The target is a dynein heavy chain linker domain-containing protein from Opisthokonta, possibly just one domain of it.

Target sequence: MAMKLSPYYKQFEEDALAWEDKLNRINALFDVWIDVQRRWVYLEGIFTGSADIKHLLPIETSRFQGVSTEFLGLMKRVAKSPLVIDVLNIPNSQRQLERLADLLGKIQKALGEYLERERSSFPRQVIFEWPALYFVNVV

Starting nanobody (VHH), numbered sequentially along the chain: EVQLVESGGGLVQAGGSLGLSCSASGLILKIYSTGWYRQAPGKQREFVARINSRGSTGYADTVKGRFTISRDNAKNTVYLQMNSLKPEDTAVYYCSSLTLFDERYWGQGTLVTVSS

Backbone model:
Amino acid sequence: MAMKLSPYYKQFEEDALAWEDKLNRINALFDVWIDVQRRWVYLEGIFTGSADIKHLLPIETSRFQGVSTEFLGLMKRVAKSPLVIDVLNIPNSQRQLERLADLLGKIQKALGEYLERERSSFPRQVIFEWPALYFVNVV
Amino acid sequence: EVQLVESGGGLVQAGGSLGLSCSASGLILKIYSTGWYRQAPGKQREFVARINSRGSTGYADTVKGRFTISRDNAKNTVYLQMNSLKPEDTAVYYCSSLTLFDERYWGQGTLVTVSS
Repeated sequence: MAMKLSPYYKQFEEDALAWEDKLNRINALFDVWIDVQRRWVYLEGIFTGSADIKHLLPIETSRFQGVSTEFLGLMKRVAKSPLVIDVLNIPNSQRQLERLADLLGKIQKALGEYLERERSSFPRQVIFEWPALYFVNVV
Repeated sequence: EVQLVESGGGLVQAGGSLGLSCSASGLILKIYSTGWYRQAPGKQREFVARINSRGSTGYADTVKGRFTISRDNAKNTVYLQMNSLKPEDTAVYYCSSLTLFDERYWGQGTLVTVSS
């Protein structure tokens, strides 16, 4: 009785493993996409809401503009084909998003250090005033 | 408009001391690796000293014990205190900063001449 070794069981196992791989890839892509999008929305509000930031942090501003161009391009491409599985077919999208996340992290670090230097001159409301001063896009 | 501006160069007698400063605009020196390089006539530009974002310092062997790098974060300025100067320290000294994006920026340089 060798029924457990039939090619039919092997076919099902292979199909299940293929689907598990696709779901894992989708999950990994969403994790990095959400991280990029959260950072991008936060920083976009700051860079568009403050002319002073562009002058004081020209390197980070230029890098953020590049990130915005790439991320908006990716969003437009996804908007044309909104099926979740089709996102896996965008070549190098996860690698691109990982690079954008790294760039956004560096930009956010520089902004944080700039704000901390300026905070030595601010009253105790810096935390509340910082979001209000630089955040122009409201919910 | 990113700028690194050196000052404090000049003529000094051997055994003397000189302080250089590097002021920055458009760069946050606290978060970058910032330092000093020098170039003597007919030679390649060589590393002198650096200070990283955590305040850790590094020096070329030829200047250890004689030169001290420091940073004033409030003034966005990096300093090089040069003591026990020798004629072989004569060079144009450049401030340089390496950004978080691996882009290196240079100042215009300041001439240090050490006479015998």

All structures and binding effects described here are predicted by computation, and none has been measured.

The first step is Y105M, in the nanobody's CDR3, where Tyr105 rests against the target's Ile59. The mutation yields a binder that is predicted to grip the target less firmly than the starting design, which stays the current lead. Met105 makes no lasting contact with the target. A flexible methionine probably covers the hydrophobic Ile59 less well than a broad, rigid ring does.

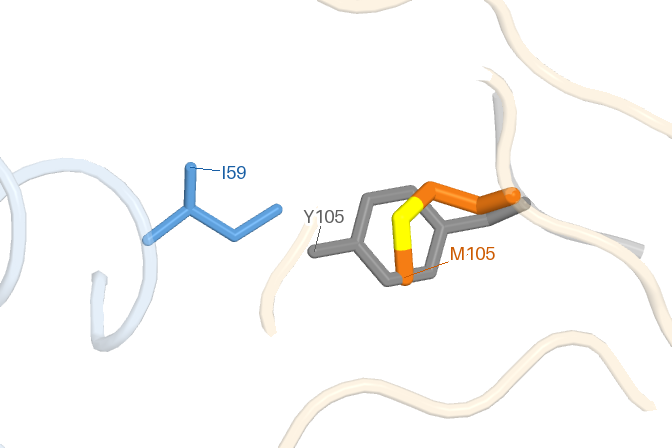
Y105M beside the target's Ile59, with the old side chain in gray, the new one in orange and target residues in blue. Here and below, any dashes link polar atoms that lie close in one sampled model; the description keeps to bonds found in a majority of the models.

Next comes F101R, also in CDR3. Phe101 nestles among the target's Ile59, Glu60, Arg63, Leu103, Lys106 and Ile107. The mutation is a large predicted loss for binding and is dropped. The variant has no reliable docked position, so its contacts cannot be read. Arginine would bring a positive charge into a largely hydrophobic site bordered by Arg63 and Lys106, a plausible source of the trouble.

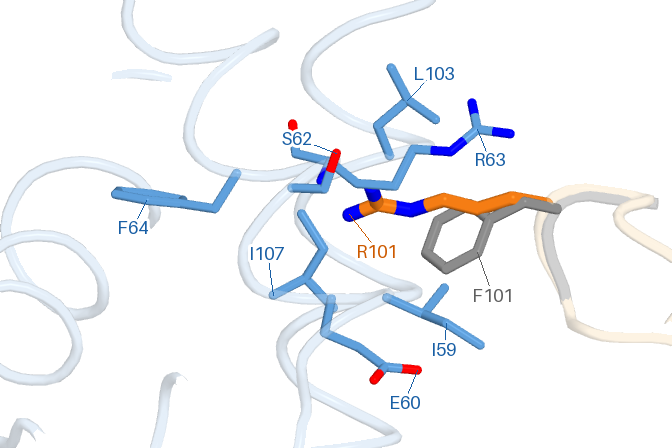
F101R, with the variant overlaid on the earlier pose, among target residues including Ile59, Arg63, Leu103 and Ile107.

R54D/L100F changes two loops at once. Arg54 in CDR2 has no consistent contact with the target, while Leu100 in CDR3 lies against the target's Lys106 and forms a backbone hydrogen bond with it. Predicted binding after R54D/L100F is stronger, and this variant becomes the current lead. The nanobody shifts on the target: Phe100 lies across Lys109, Ala110 and Glu113, and Asp54 only grazes Glu113 and Arg117.

CDR1 adjusts as well. Its Lys30 switches salt-bridge partners from the target's Glu113 to Glu118, Ile31 gains Tyr114, and Ile28 trades Leu57 and Tyr114 for Leu56. The new ring may suit the helix surface around the small Ala110, and aspartate may be a better neighbor for Arg117 than another arginine, but neither mutation can be credited alone.

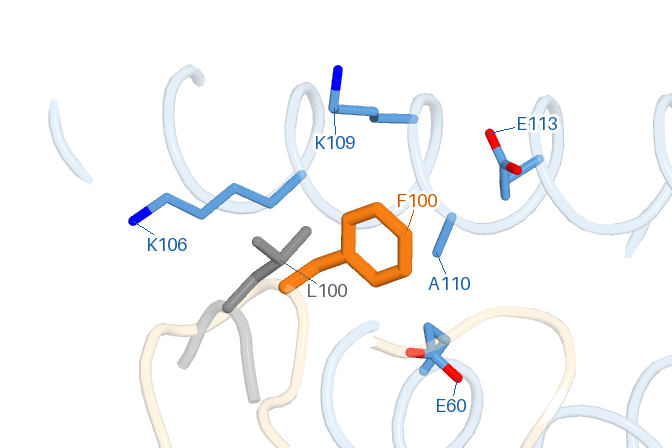
L100F with the target's Glu60, Lys106, Lys109, Ala110 and Glu113.

The following step is L27M in CDR1, where Leu27 touches the target's Ile59. As far as binding the target goes, L27M is predicted to be beneficial, and it is carried forward. Met27 touches the same isoleucine, so the contacts do not explain the gain. An unbranched hydrophobic chain may simply fit there more comfortably.

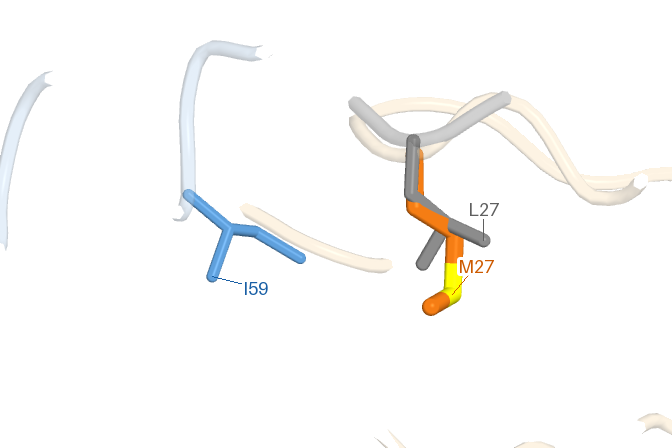
L27M next to the target's Ile59.

E103S alters CDR3, whose Glu103 forms a salt bridge with the target's Arg63. For the E103S variant, the computed affinity declines sharply, and the current lead is unchanged. No dependable binding arrangement emerges. Serine is short and uncharged and cannot replace the salt bridge, which suggests that this charge pair helps hold CDR3 in place.

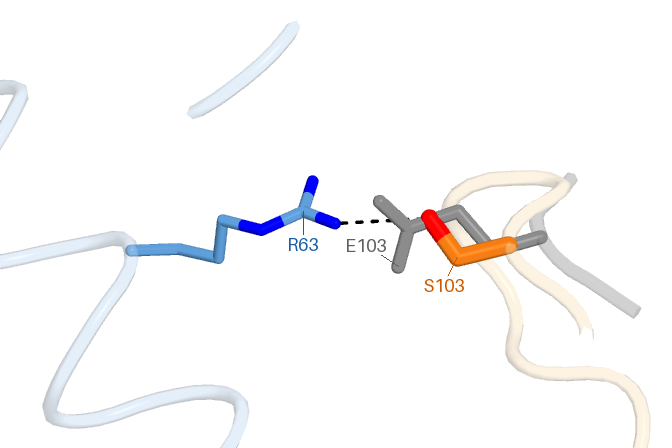
E103S with the target's Arg63.

M27L/S53Y restores leucine in CDR1 and puts tyrosine into CDR2. Met27 touches the target's Ile59. In the current lead, Ser53 sits against the target's Glu113 and hydrogen-bonds to it, and also has a backbone hydrogen bond with Arg117. The pair yields a binder expected to grip the target far less firmly, and is discarded. Its placement on the target is uncertain. Undoing the earlier gain and crowding the serine's site could both contribute, and this step cannot separate them.

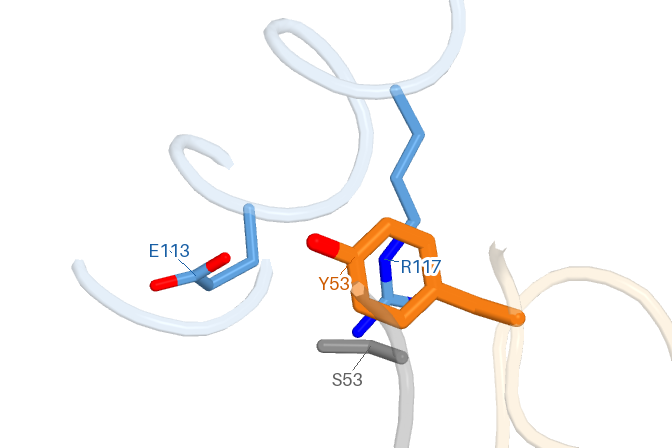
S53Y with the target's Glu113 and Arg117.

F101W enlarges the CDR3 ring that sits between the target's Ile59, Glu60 and Arg63 on one side and Leu103, Lys106 and Ile107 on the other. In the model it is a major loss for binding, so phenylalanine stays. Trp101 keeps Ile59, Arg63 and Leu103 but loses the rest, and the nanobody moves. Its Lys30 swings back from Glu118 to Glu113, Ile31 gives up Tyr114 and gains Ala110, and Ser53 loses its hydrogen bond to Glu113. Tryptophan seems too bulky to seat in the same way, so being aromatic is not enough.

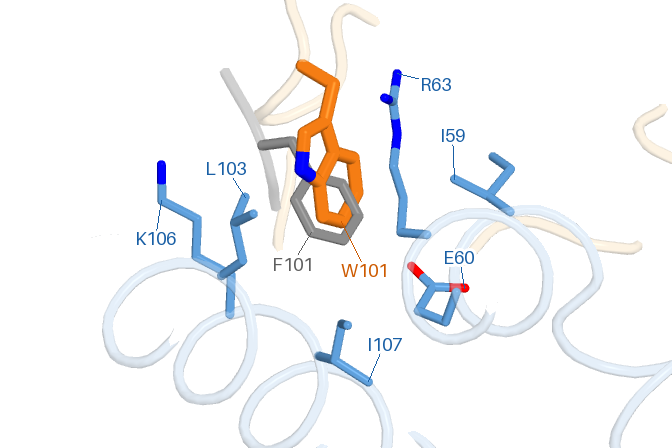
F101W among the target's Ile59, Glu60, Arg63, Leu103, Lys106 and Ile107.

S53Y is now made alone, with Met27 in place, replacing the serine that bonds to the target's Glu113 and Arg117. Modelled binding after S53Y is much weaker, and the mutation is not kept. Tyr53 still touches Glu113 and retains the backbone bond to Arg117, but the hydrogen bond to Glu113 is gone. Tyrosine's hydroxyl probably lies too far from the backbone to stand in for serine's. This mutation could therefore account for much of the loss seen with M27L/S53Y.

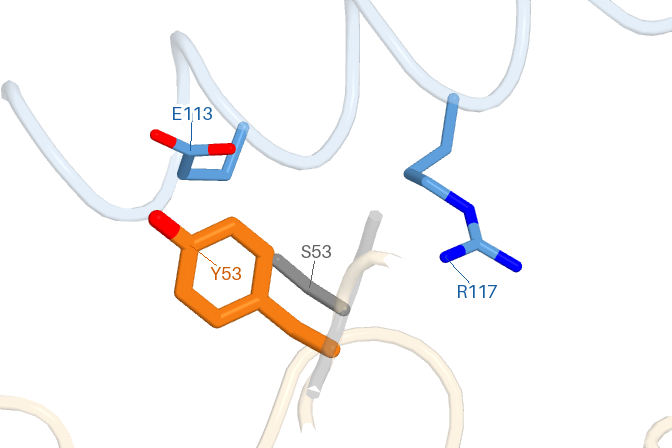
S53Y as a single mutation, beside the target's Glu113 and Arg117.

G26R/F101L pairs a CDR1 mutation with one in CDR3. Gly26 only brushes the target's Pro58 and Ile59, whereas Phe101 fills the site running from Ile59 and Arg63 to Leu103 and Ile107. For binding, the combination is predicted to be highly detrimental, and it is set aside. The model finds no trustworthy way to dock it. Leucine may underfill the ring's site, and arginine may crowd the space or strain the loop where glycine was, but their effects cannot be told apart.

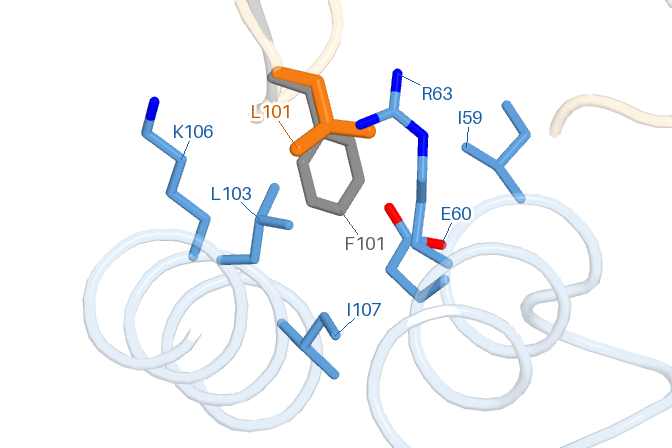
F101L, with the variant overlaid on the earlier pose, among the target's Ile59, Glu60, Arg63, Leu103, Lys106 and Ile107.

S53K puts a long, positive side chain in place of the CDR2 serine that hydrogen-bonds to the target's Glu113. For this variant, the predicted affinity declines, so serine remains. Lys53 keeps the backbone bond to Arg117, but it does not pair with Glu113 and instead ends up near the target's Lys109. The lost hydrogen bond is a likely cause, perhaps compounded by repulsion between the lysines.

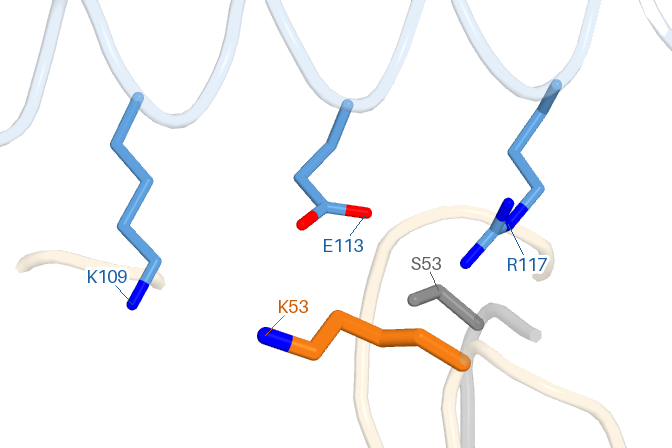
S53K with the target's Lys109, Glu113 and Arg117.

I28L is a mutation in CDR1, where Ile28 of the current lead leans on the target's Tyr114. It yields a binder computed to grip the target more firmly, and this becomes the current lead. Leu28 leans on the same tyrosine, leaving no change in contacts to explain the result. Moving the side chain's branch farther from the backbone may ease its fit against the ring.

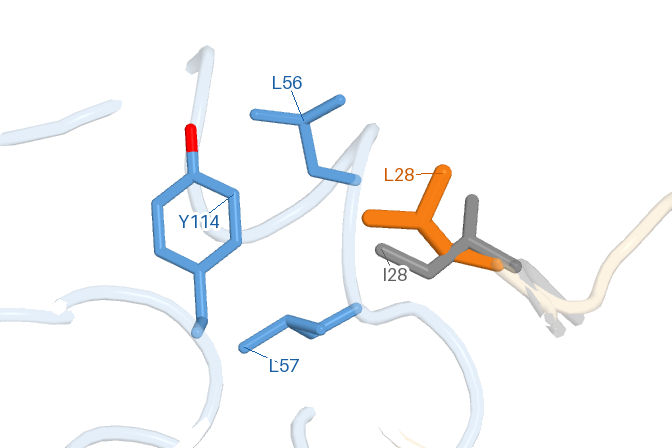
I28L near the target's Leu56, Leu57 and Tyr114.

F101V puts a small branched residue where the CDR3 phenylalanine spans the target's Ile59, Glu60, Arg63, Leu103, Lys106 and Ile107. It is a heavy predicted loss for binding and is not adopted. Val101 reaches only Leu103 and Ile107. Elsewhere in the nanobody, Leu28 leaves Tyr114 for Leu56, Ile31 picks up Leu57, and Phe100 gains a backbone hydrogen bond with Glu60, while Lys30 loses both Arg117 and its salt bridge to Glu118. Valine is apparently too small to bridge the site, and the new contacts do not seem to compensate.

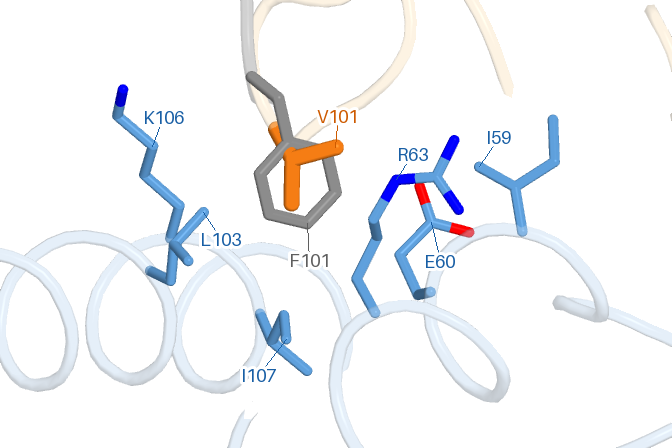
F101V among the target's Ile59, Glu60, Arg63, Leu103, Lys106 and Ile107.

F100M changes the neighboring CDR3 ring, which covers the target's Lys109, Ala110 and Glu113. Binding after F100M is expected to be weaker, and Phe100 is retained. Met100 touches the same residues, but the nanobody's Tyr32 no longer presses against Glu60, nor Ser53 against Glu113. The rigid ring may support a snug fit across the nearby loops that methionine does not.

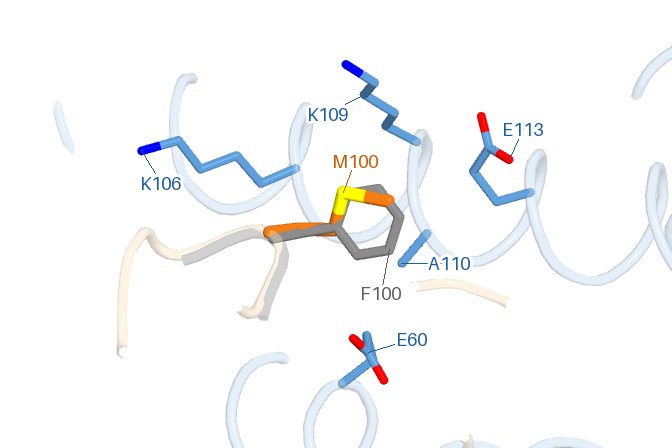
F100M with the target's Glu60, Lys106, Lys109, Ala110 and Glu113.

F101Q introduces a neutral polar side chain where Phe101 meets the target's Ile59, Leu103, Ile107 and their charged neighbors. Where binding is concerned, it is modelled as severely detrimental, and the current lead stands. The variant cannot be placed on the target with confidence. Glutamine lacks both the shape and the hydrophobicity of phenylalanine, so avoiding a charge does not appear sufficient here.

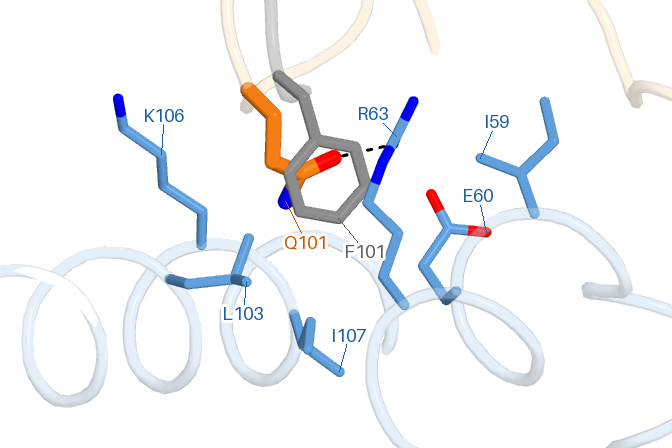
F101Q with the target's Ile59, Glu60, Arg63, Leu103, Lys106 and Ile107.

S53I swaps the CDR2 serine, with its bonds to the target's Glu113 and Arg117, for a hydrophobic residue. The variant's computed affinity declines, and it is not carried forward. Ile53 makes only glancing contact with either residue, and both hydrogen bonds disappear. A branched side chain with no hydroxyl probably has little to offer this charged patch.

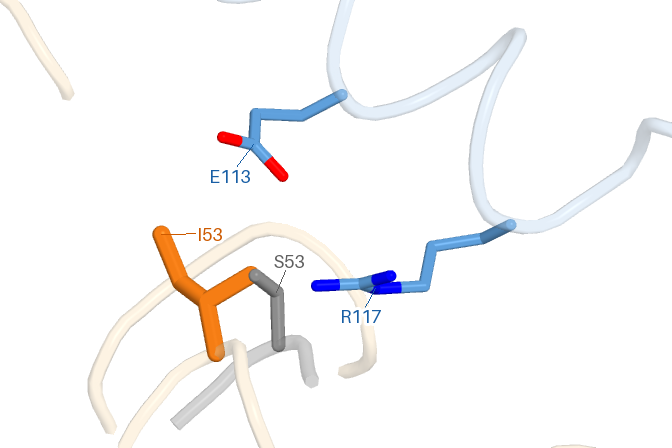
S53I beside the target's Glu113 and Arg117.

S53W places a large aromatic residue at the same position, where serine bonds to the target's Glu113 and Arg117. It yields a binder predicted to hold the target much less firmly, so the current lead is kept. Trp53 lies against Arg117 with neither hydrogen bond. In CDR1, Leu28 moves from Tyr114 to Leu56, Ile31 gains Leu57, and Lys30 loses Arg117 and the Glu118 salt bridge. The added bulk seems to disturb the adjacent loop as well as its own site.

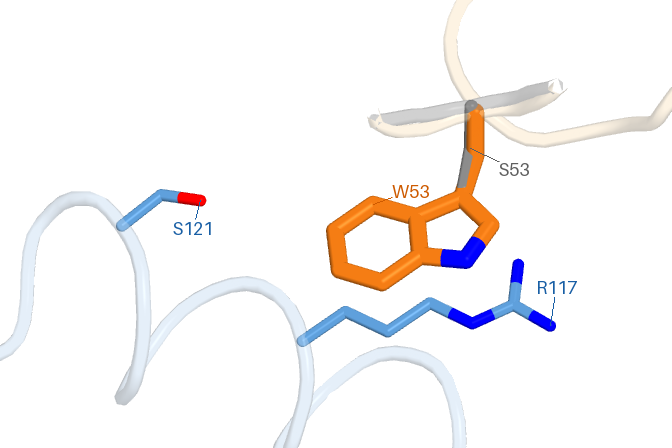
S53W, with the old binder overlaid on the new pose, near the target's Arg117 and Ser121.

S53Y is then made in the current lead, which now carries Leu28 and whose Ser53 still bonds to the target's Glu113 and Arg117. It is a large predicted loss for binding and is rejected. Tyr53 touches Glu113 but forms neither hydrogen bond, while the nanobody's Lys30 loses contact with Arg117 and Ile31 with Glu113. Every replacement tried here is larger than serine and, wherever contacts can be read, lacks its hydrogen bond to Glu113, which points to a need for a small polar residue.

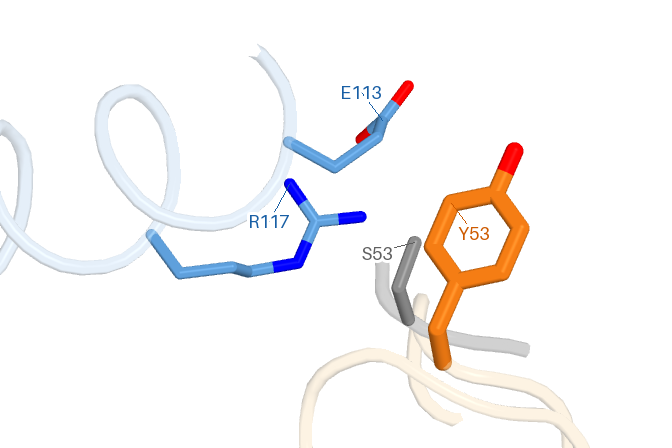
S53Y in the Leu28 background, with the target's Glu113 and Arg117.

The best design overall carries L27M/I28L/R54D/L100F. It is predicted to bind far better than the starting nanobody, with moderate confidence in the modelled interface.

Final sequence: EVQLVESGGGLVQAGGSLGLSCSASGMLLKIYSTGWYRQAPGKQREFVARINSDGSTGYADTVKGRFTISRDNAKNTVYLQMNSLKPEDTAVYYCSSLTFFDERYWGQGTLVTVSS

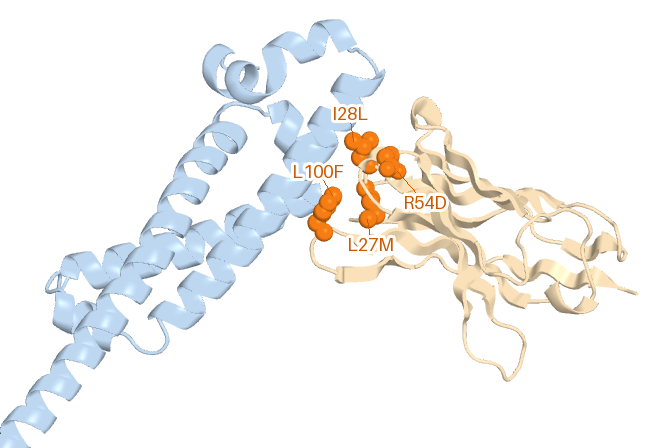
The whole final complex, with the target in pale blue, the nanobody in pale orange and the side chains that differ from the start as orange spheres.

Against this mostly helical surface, the predictions favor a phenylalanine at binder position 101, seated among the target's Ile59, Arg63, Leu103 and Ile107, with an acidic Glu103 nearby to pair with Arg63. They favor a small hydrogen-bonding serine at 53 for the target's Glu113, and phenylalanine over methionine at 100, across Lys109, Ala110 and Glu113. Hydrophobic side chains suit the remaining positions that were varied singly: methionine at 27 and tyrosine at 105 on the Ile59 side, and leucine at 28 against Tyr114. Asp54 is kept, though its own contribution is unknown. The binder's Lys30 and Tyr32 add polar links to Glu118 and Glu60 in the model but were never varied.

The predictions disfavor larger, smaller, polar or charged replacements at 101, and removal of the binder's negative charge at 103. They also disfavor bulk at 53, including a lysine that reaches toward the target's Lys109.